A nanobody against MSS4, substitution by substitution

The target was the guanine nucleotide exchange factor MSS4 from Digenea, or possibly one domain of it. The site consisted mostly of loops, taking in the N-terminal stretch and a patch near the C-terminus. All the complexes described here were computer models, and the binding outcomes were predicted from them rather than measured.

Target sequence: MAAIKATQQNGSVHGITNGEGRNLFDVCCPRCSSIVLKKCSANFTIKQQSLPVYAKKSELTNPTNEFPTDLLDQFWSVNDMYTFENVGFTHDVNSLRYLTCADCELGPIGFQDTNEGPPKVYYVALSRTTHKPSDSTESQ

Starting nanobody: QLQLVESGGGLVQAGGSMRLSCAASGSITNDVMGWHRQAPGKQRELVAAILGSYPAYDDSVKGRFTISRDNTKNTVYLQMNSLKVEDTAVYYCARVILGPRLEYYWGQGTQVTVSS

A model of the two together, with the target as the first chain:
Amino acid sequence: MAAIKATQQNGSVHGITNGEGRNLFDVCCPRCSSIVLKKCSANFTIKQQSLPVYAKKSELTNPTNEFPTDLLDQFWSVNDMYTFENVGFTHDVNSLRYLTCADCELGPIGFQDTNEGPPKVYYVALSRTTHKPSDSTESQ
Amino acid sequence: QLQLVESGGGLVQAGGSMRLSCAASGSITNDVMGWHRQAPGKQRELVAAILGSYPAYDDSVKGRFTISRDNTKNTVYLQMNSLKVEDTAVYYCARVILGPRLEYYWGQGTQVTVSS
Repeated sequence: MAAIKATQQNGSVHGITNGEGRNLFDVCCPRCSSIVLKKCSANFTIKQQSLPVYAKKSELTNPTNEFPTDLLDQFWSVNDMYTFENVGFTHDVNSLRYLTCADCELGPIGFQDTNEGPPKVYYVALSRTTHKPSDSTESQ
Repeated sequence: QLQLVESGGGLVQAGGSMRLSCAASGSITNDVMGWHRQAPGKQRELVAAILGSYPAYDDSVKGRFTISRDNTKNTVYLQMNSLKVEDTAVYYCARVILGPRLEYYWGQGTQVTVSS
């Protein structure tokens, strides 16, 4: 029997959010596995945003550099920068501040629009992170 | 194409137990698998999800339901104990394929009816 592909519904992402729309699992850096967001700490959000492909932090903020971009629309959002575990920020470029992994500097994994707010909102891209469980009691 | 086939539903008395199964085509090893349910007149709601060996549950079923998976059979299970009338619903297997853009799939559903 063929599975039915779900259409995107009102900012909910079935199977990875709880009933309040928060992440069911930790959100981690795809390169070094450092925790970016603990489970249940962020909301799923639909927002259109182009982000550069992965590059070094210094290259992302150089105005003479041009990067290919990906158009993304699925994000974990938070309203408080202290919700993040291991996130670094660039200075802003054209009103965007990019988020990177604090441990390995992989980025951009997300962004902040400095024109948005208050309140400030920070976005972490689902496609630029992994969703690894926390608080496991199983060995290995 | 991609398949999700639920089985195991039916009629059960309150306080009873039931086990649902969902067989998937292809490997589910790297996917989030789960169960959602929809009671008449209500929206589909999360029951349980599992990524790797790590489950997550809605508060309404914690301690009564257990989700598990067998990756060699590409199958996910929901063991339901201490069933209540309010557990009556169509239960849908859910598969979330994690990639550059998430893809979500539902099975056709299996009816669970809990009678008093």

Numbering runs sequentially along each chain and follows no antibody scheme. At the start, binder Leu2, Trp106 and Tyr104 made backbone-to-backbone hydrogen bonds with target Ala3, Ile4 and Ala6, respectively, while CDR1 and CDR2 lay against target Ile16, Phe25, His131 and Pro133.

The first candidate was Tyr104Thr in CDR3, where the tyrosine had rested against target Ala6, Val13 and His14. If you made this substitution, predicted binding went up. Threonine kept the backbone pairing with Ala6 and added a hydrogen bond to the His14 backbone. Nearby, binder Glu103 gained a salt bridge to target Lys5, and the backbone of binder Leu102 bonded to target Gln8. The smaller side chain probably let the loop settle more snugly. This became the best design so far.

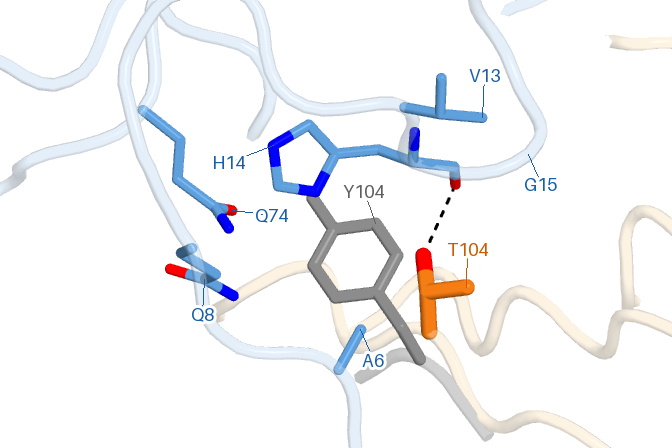
Tyr104Thr near target Ala6, Val13 and His14, with the old side chain in gray, the new one in orange and target residues in blue. Here and below, any dashes link polar atoms that lie close in one sampled model; the text goes by what most predictions agree on, which may be fewer bonds.

Next came Tyr105Ile, at a CDR3 tyrosine that lay against target Ala3 and Lys5. With isoleucine in place, the binder was predicted to fall far short of the best design so far. No reliable pose emerged, so there were no new contacts to read. A broad ring may support the target's extended N-terminus in a way that a short, branched side chain cannot.

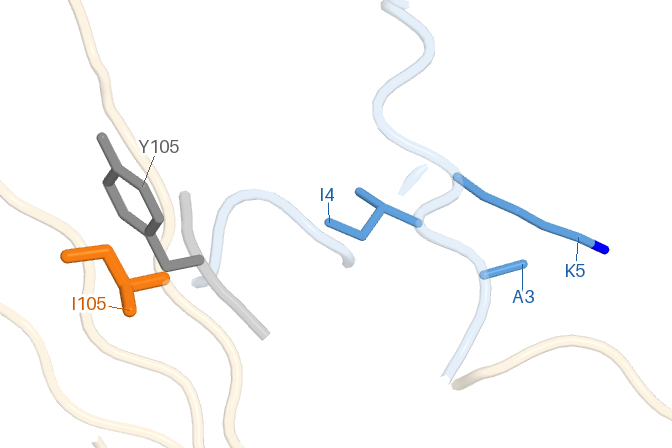
Tyr105Ile beside target Ala3, Ile4 and Lys5.

Leu102Asn, Glu103Gln and Thr104Ile were tried together in CDR3. The leucine had contacted target Ile16 and Leu126, the glutamate target Lys5, and the threonine target Ala6 and His14. The combination was a loss for computed binding. Asn102 only grazed the hydrophobic patch, Gln103 lost the salt bridge, and Ile104 lost the hydrogen bond to His14. Any of these could have contributed.

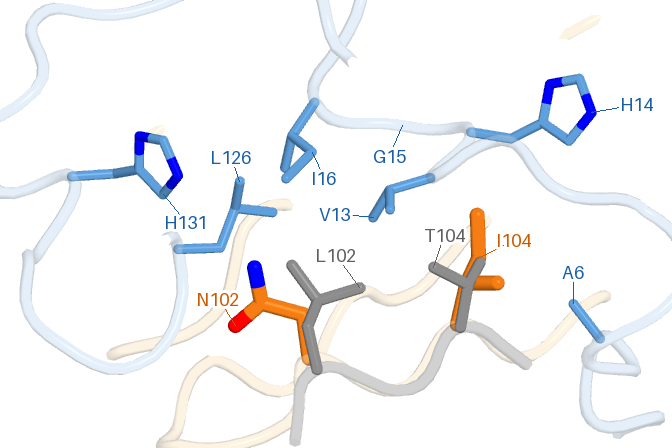
Thr104Ile and Leu102Asn among target Ala6, His14, Ile16 and Leu126.

Arg101Asn replaced a CDR3 arginine that formed a salt bridge with target Asp73, hydrogen-bonded to target Gln8 and leaned on target Gln74. In the models, this variant looked like a worse binder than the best design so far. Asparagine hardly reached Asp73 or Gln74, and binder Thr104 let go of target His14. Arginine's length and charge probably helped hold the whole loop in place.

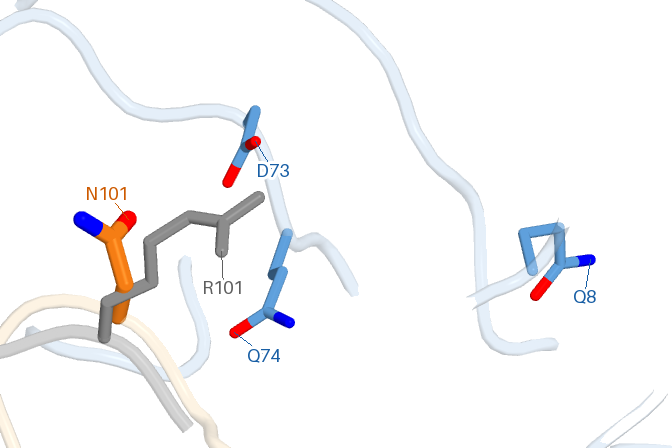
Arg101Asn with target Gln8, Asp73 and Gln74.

Glu103Tyr changed the CDR3 glutamate that paired with target Lys5. If you put tyrosine here, predicted binding went down. The ring lay against target Gln8 instead, the binder shifted, and its framework residues Leu2 and Leu4 came away from target Ala3. The salt bridge may have helped keep the target's N-terminus aligned.

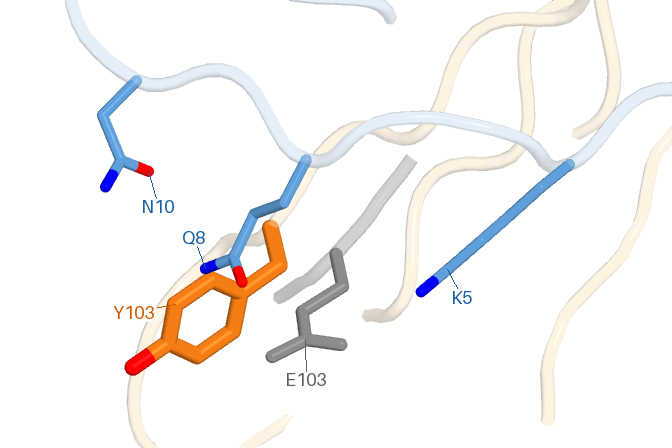
Glu103Tyr with target Lys5, Gln8 and Asn10.

In CDR1, Val32Met altered a valine seated against target Ile16 and Phe25. With methionine in place, the modelled binder appeared to underperform the best design so far by a wide margin. The complex could not be placed with confidence. Since methionine is also hydrophobic, the likelier problem was too much length for the space.

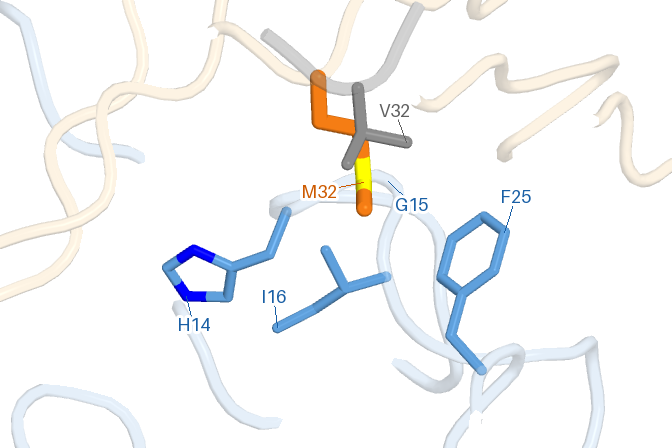
Val32Met near target Gly15, Ile16 and Phe25.

Another candidate spanned all three CDRs with Val32Leu, Leu51Asp and Tyr105Asp. The valine had touched target Ile16 and Phe25, the leucine target Phe25 and His131, and the tyrosine target Ala3 and Lys5. The set was a large loss for predicted binding and gave no dependable pose. Putting carboxylates at two packing positions while enlarging a third was plausibly costly, though the effects could not be separated.

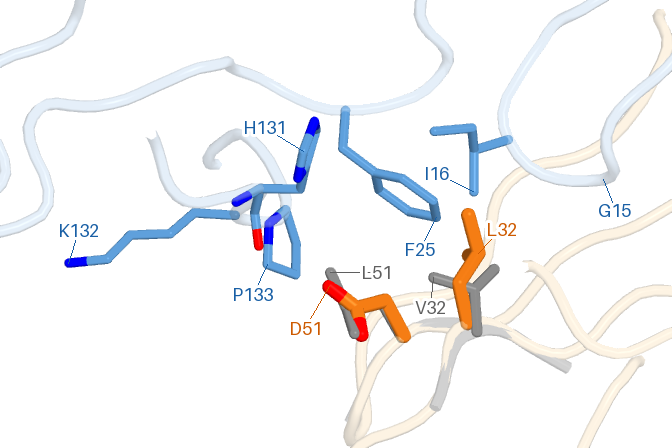
Leu51Asp and Val32Leu, laid onto the earlier design's pose, with target Ile16, Phe25 and His131.

Ala49Asn, in CDR2, replaced an alanine that only brushed target Gly15, Leu24 and Phe25. By prediction, the variant looked like a far worse binder than the best design so far, and its position on the target was uncertain. Light contact need not mean spare room: a larger, polar amide may have been hard to fit against this nonpolar surface.

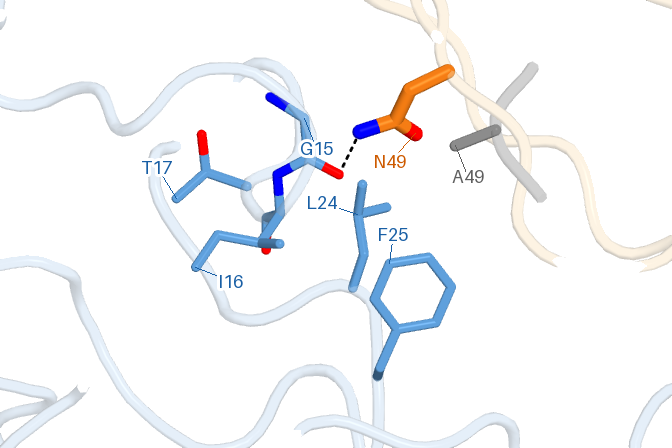
Ala49Asn near target Gly15, Leu24 and Phe25.

Leu102Val shortened the CDR3 leucine that contacted target Ile16 and Leu126 and bonded through its backbone to target Gln8 and Gln74. If you made this substitution, computed binding went up. Valine kept the contact with Leu126 and the bond to Gln74 but gave up the others, so the contacts did not explain the gain. A beta-branched residue might favor the extended backbone here. Val102 joined Thr104 in the best design so far.

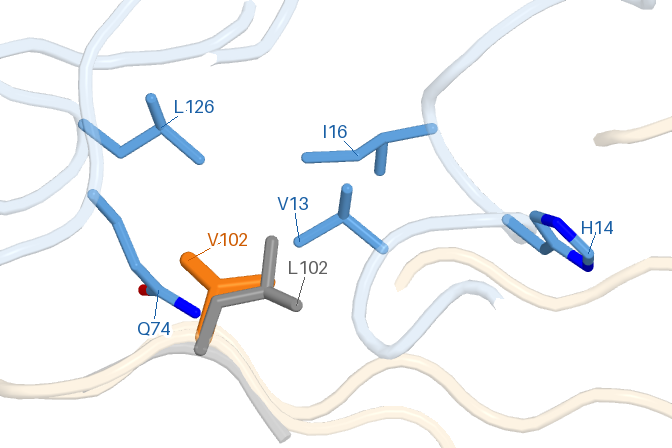
Leu102Val with target Ile16, Gln74 and Leu126.

Gly52Asp, Pro55Ala and Thr104Ser came as a group. Neither CDR2 residue had a persistent target contact, while the threonine now touched only target Ala6. With these in place, the binder was predicted to underperform the best design so far. Asp52 and Ala55 found no steady partner, and Ser104 kept the backbone pairing and engaged target His14. Nothing in those contacts accounted for the decline, although replacing a glycine and a proline could have disturbed the shape of CDR2.

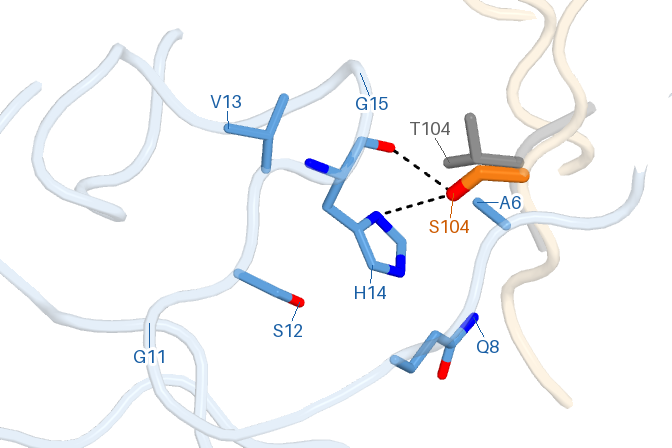
Thr104Ser near target Ala6, Gln8 and His14.

Ala56Glu changed a CDR2 alanine at the fringe of target Leu24 and Phe25. The substitution was a loss for predicted binding. Glutamate reached Phe25 and formed a salt bridge with target Lys39, but it also came close to target Glu138, and binder Gln108 lost contact with target Met1. Repulsion between the glutamates may have outweighed the new bridge in this setting.

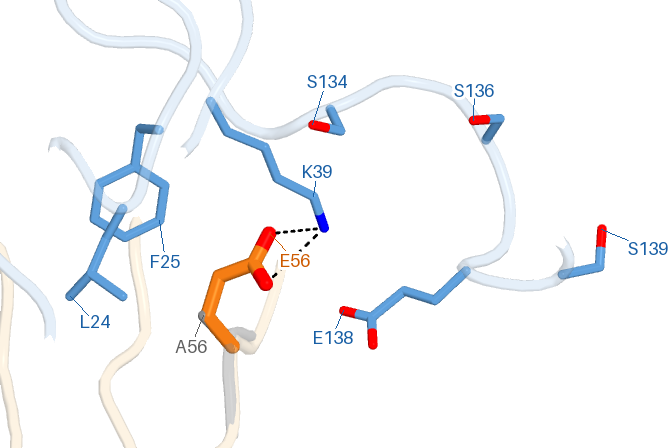
Ala56Glu with target Leu24, Phe25, Lys39 and Glu138.

The next candidate combined Asp58Gln in CDR2 with Val96Leu and Tyr105Asp in CDR3. The aspartate had no lasting contact, the valine sat on target Gly15 and Ile16, and the tyrosine on target Ala3 and Lys5. The modelled variant looked like a much worse binder than the best design so far, with no trustworthy pose. Earlier results made the missing tyrosine a suspect, but crowding by Leu96 was also possible.

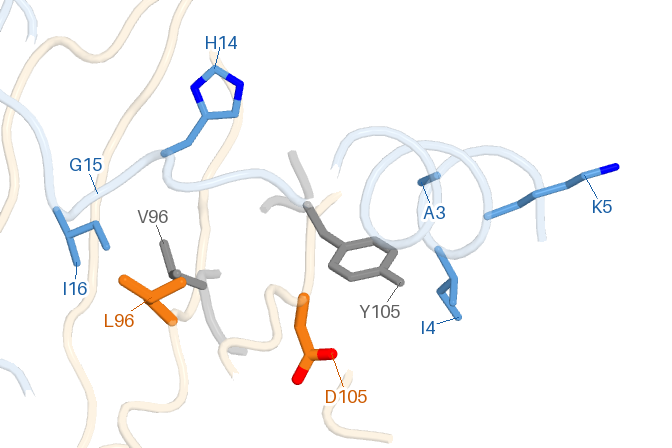
Val96Leu and Tyr105Asp with target Ala3, Lys5, Gly15 and Ile16.

Tyr105Glu, on its own, put an acid where the ring met target Ala3 and Lys5. If you made this exchange, predicted binding fell steeply. Despite the nearby lysine, glutamate made no stable target contact. The binder moved, its Leu2 losing the backbone pairing with target Ala3 and its Gln3 leaving target Met1. This again suggested that the ring's packing steadied the target's N-terminus.

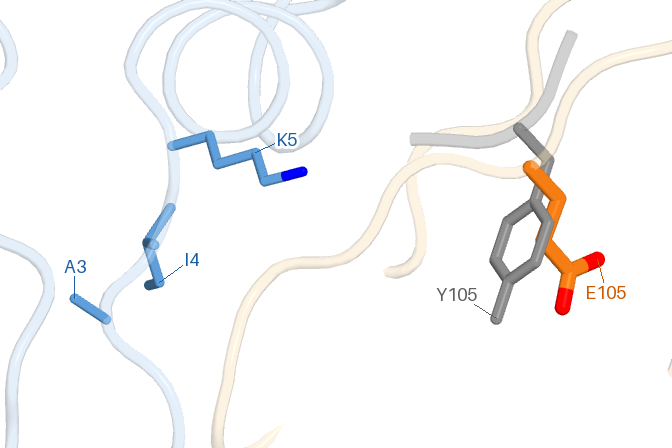
Tyr105Glu beside target Ala3, Ile4 and Lys5.

Ala56Glu was then combined with Val96Thr and Thr104Val. The alanine had skimmed target Leu24 and Phe25, the valine had contacted target Gly15 and Ile16, and the threonine had paired with target Ala6. With all three in place, the binder appeared roughly to match the best design so far in predicted binding, and they were not carried forward. Glu56 lay against Leu24 and Phe25 and bridged to target Lys39, without the close approach to target Glu138. Thr96 and Val104 kept their predecessors' contacts, and one or both seemed to offset the cost of Glu56 alone.

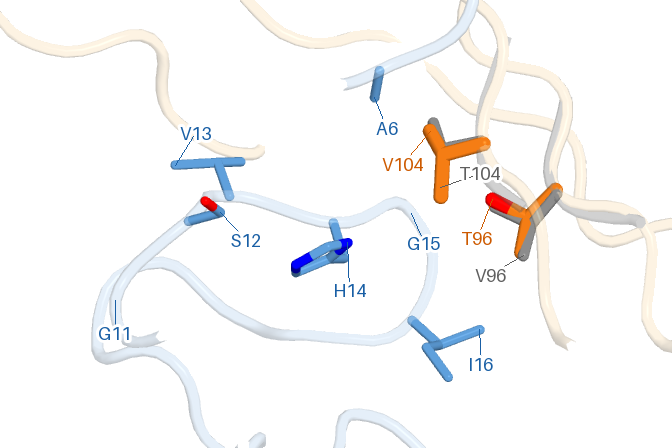
Thr104Val and Val96Thr with target Ala6, His14, Gly15 and Ile16.

Tyr54Gly, Ala56Glu and Val96Thr removed a CDR2 ring that rested on target Pro133, and again changed the alanine beside target Leu24 and Phe25 and the valine on target Gly15 and Ile16. This combination was a gain for predicted binding, and all three were kept. Gly54 made only glancing contact with Phe25 and Pro133, Glu56 again met Leu24, Phe25 and target Lys39, and Thr96 retained Gly15. Binder Tyr105 lost its contact with target Ala3. Glycine may have given CDR2 the freedom to seat the glutamate, but the previous candidate also differed at position 104, so no single substitution could take the credit.

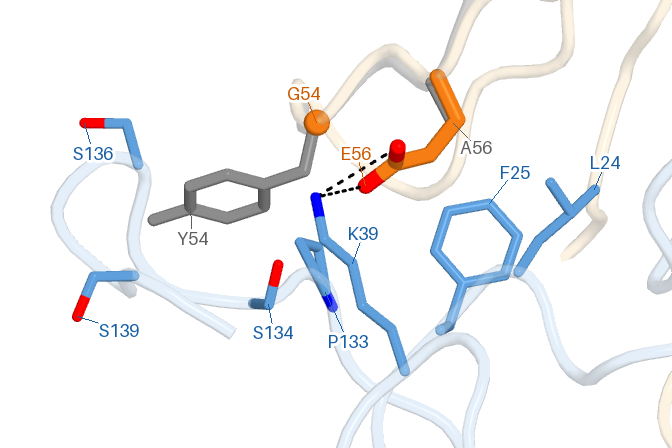
Ala56Glu and Tyr54Gly with target Leu24, Phe25, Lys39 and Pro133.

That candidate was the best overall. It carried Tyr54Gly, Ala56Glu, Val96Thr, Leu102Val and Tyr104Thr, had a confidently modelled interface, and was predicted to bind far better than the starting nanobody.

Final sequence: QLQLVESGGGLVQAGGSMRLSCAASGSITNDVMGWHRQAPGKQRELVAAILGSGPEYDDSVKGRFTISRDNTKNTVYLQMNSLKVEDTAVYYCARTILGPRVETYWGQGTQVTVSS

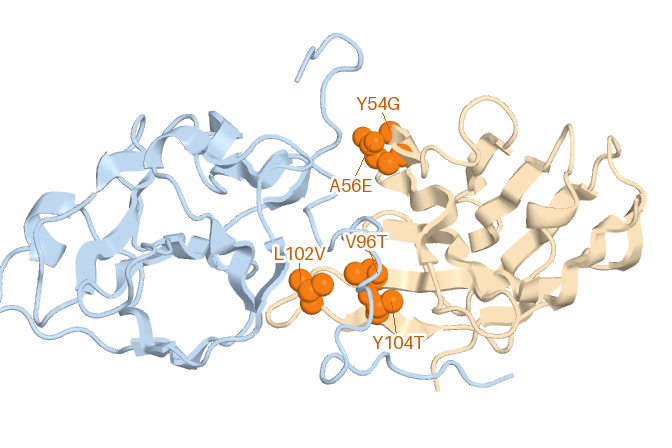
The whole final complex, with the target in pale blue, the binder in pale orange and side chains that differ from the start as orange spheres.

Taken together, the predictions favored a binder whose Leu2, Thr104 and Trp106 paired through their backbones with the target's N-terminal stretch. In CDR3 they favored arginine at 101 facing target Asp73, compact hydrophobic valine at 102 against target Leu126, glutamate at 103 facing target Lys5, threonine over bulky tyrosine at 104, and the tyrosine ring at 105. Around target Ile16, Leu24 and Phe25, they favored keeping the binder's small nonpolar Val32 and Ala49, with Leu51 packing alongside. Binder Glu56, bridging to target Lys39, was favored in company with Gly54 and Thr96, but not alone. The predictions argued against enlarging binder positions 32 or 49, removing the charges at 101 or 103, and trading the ring at 105 for a branched or acidic side chain.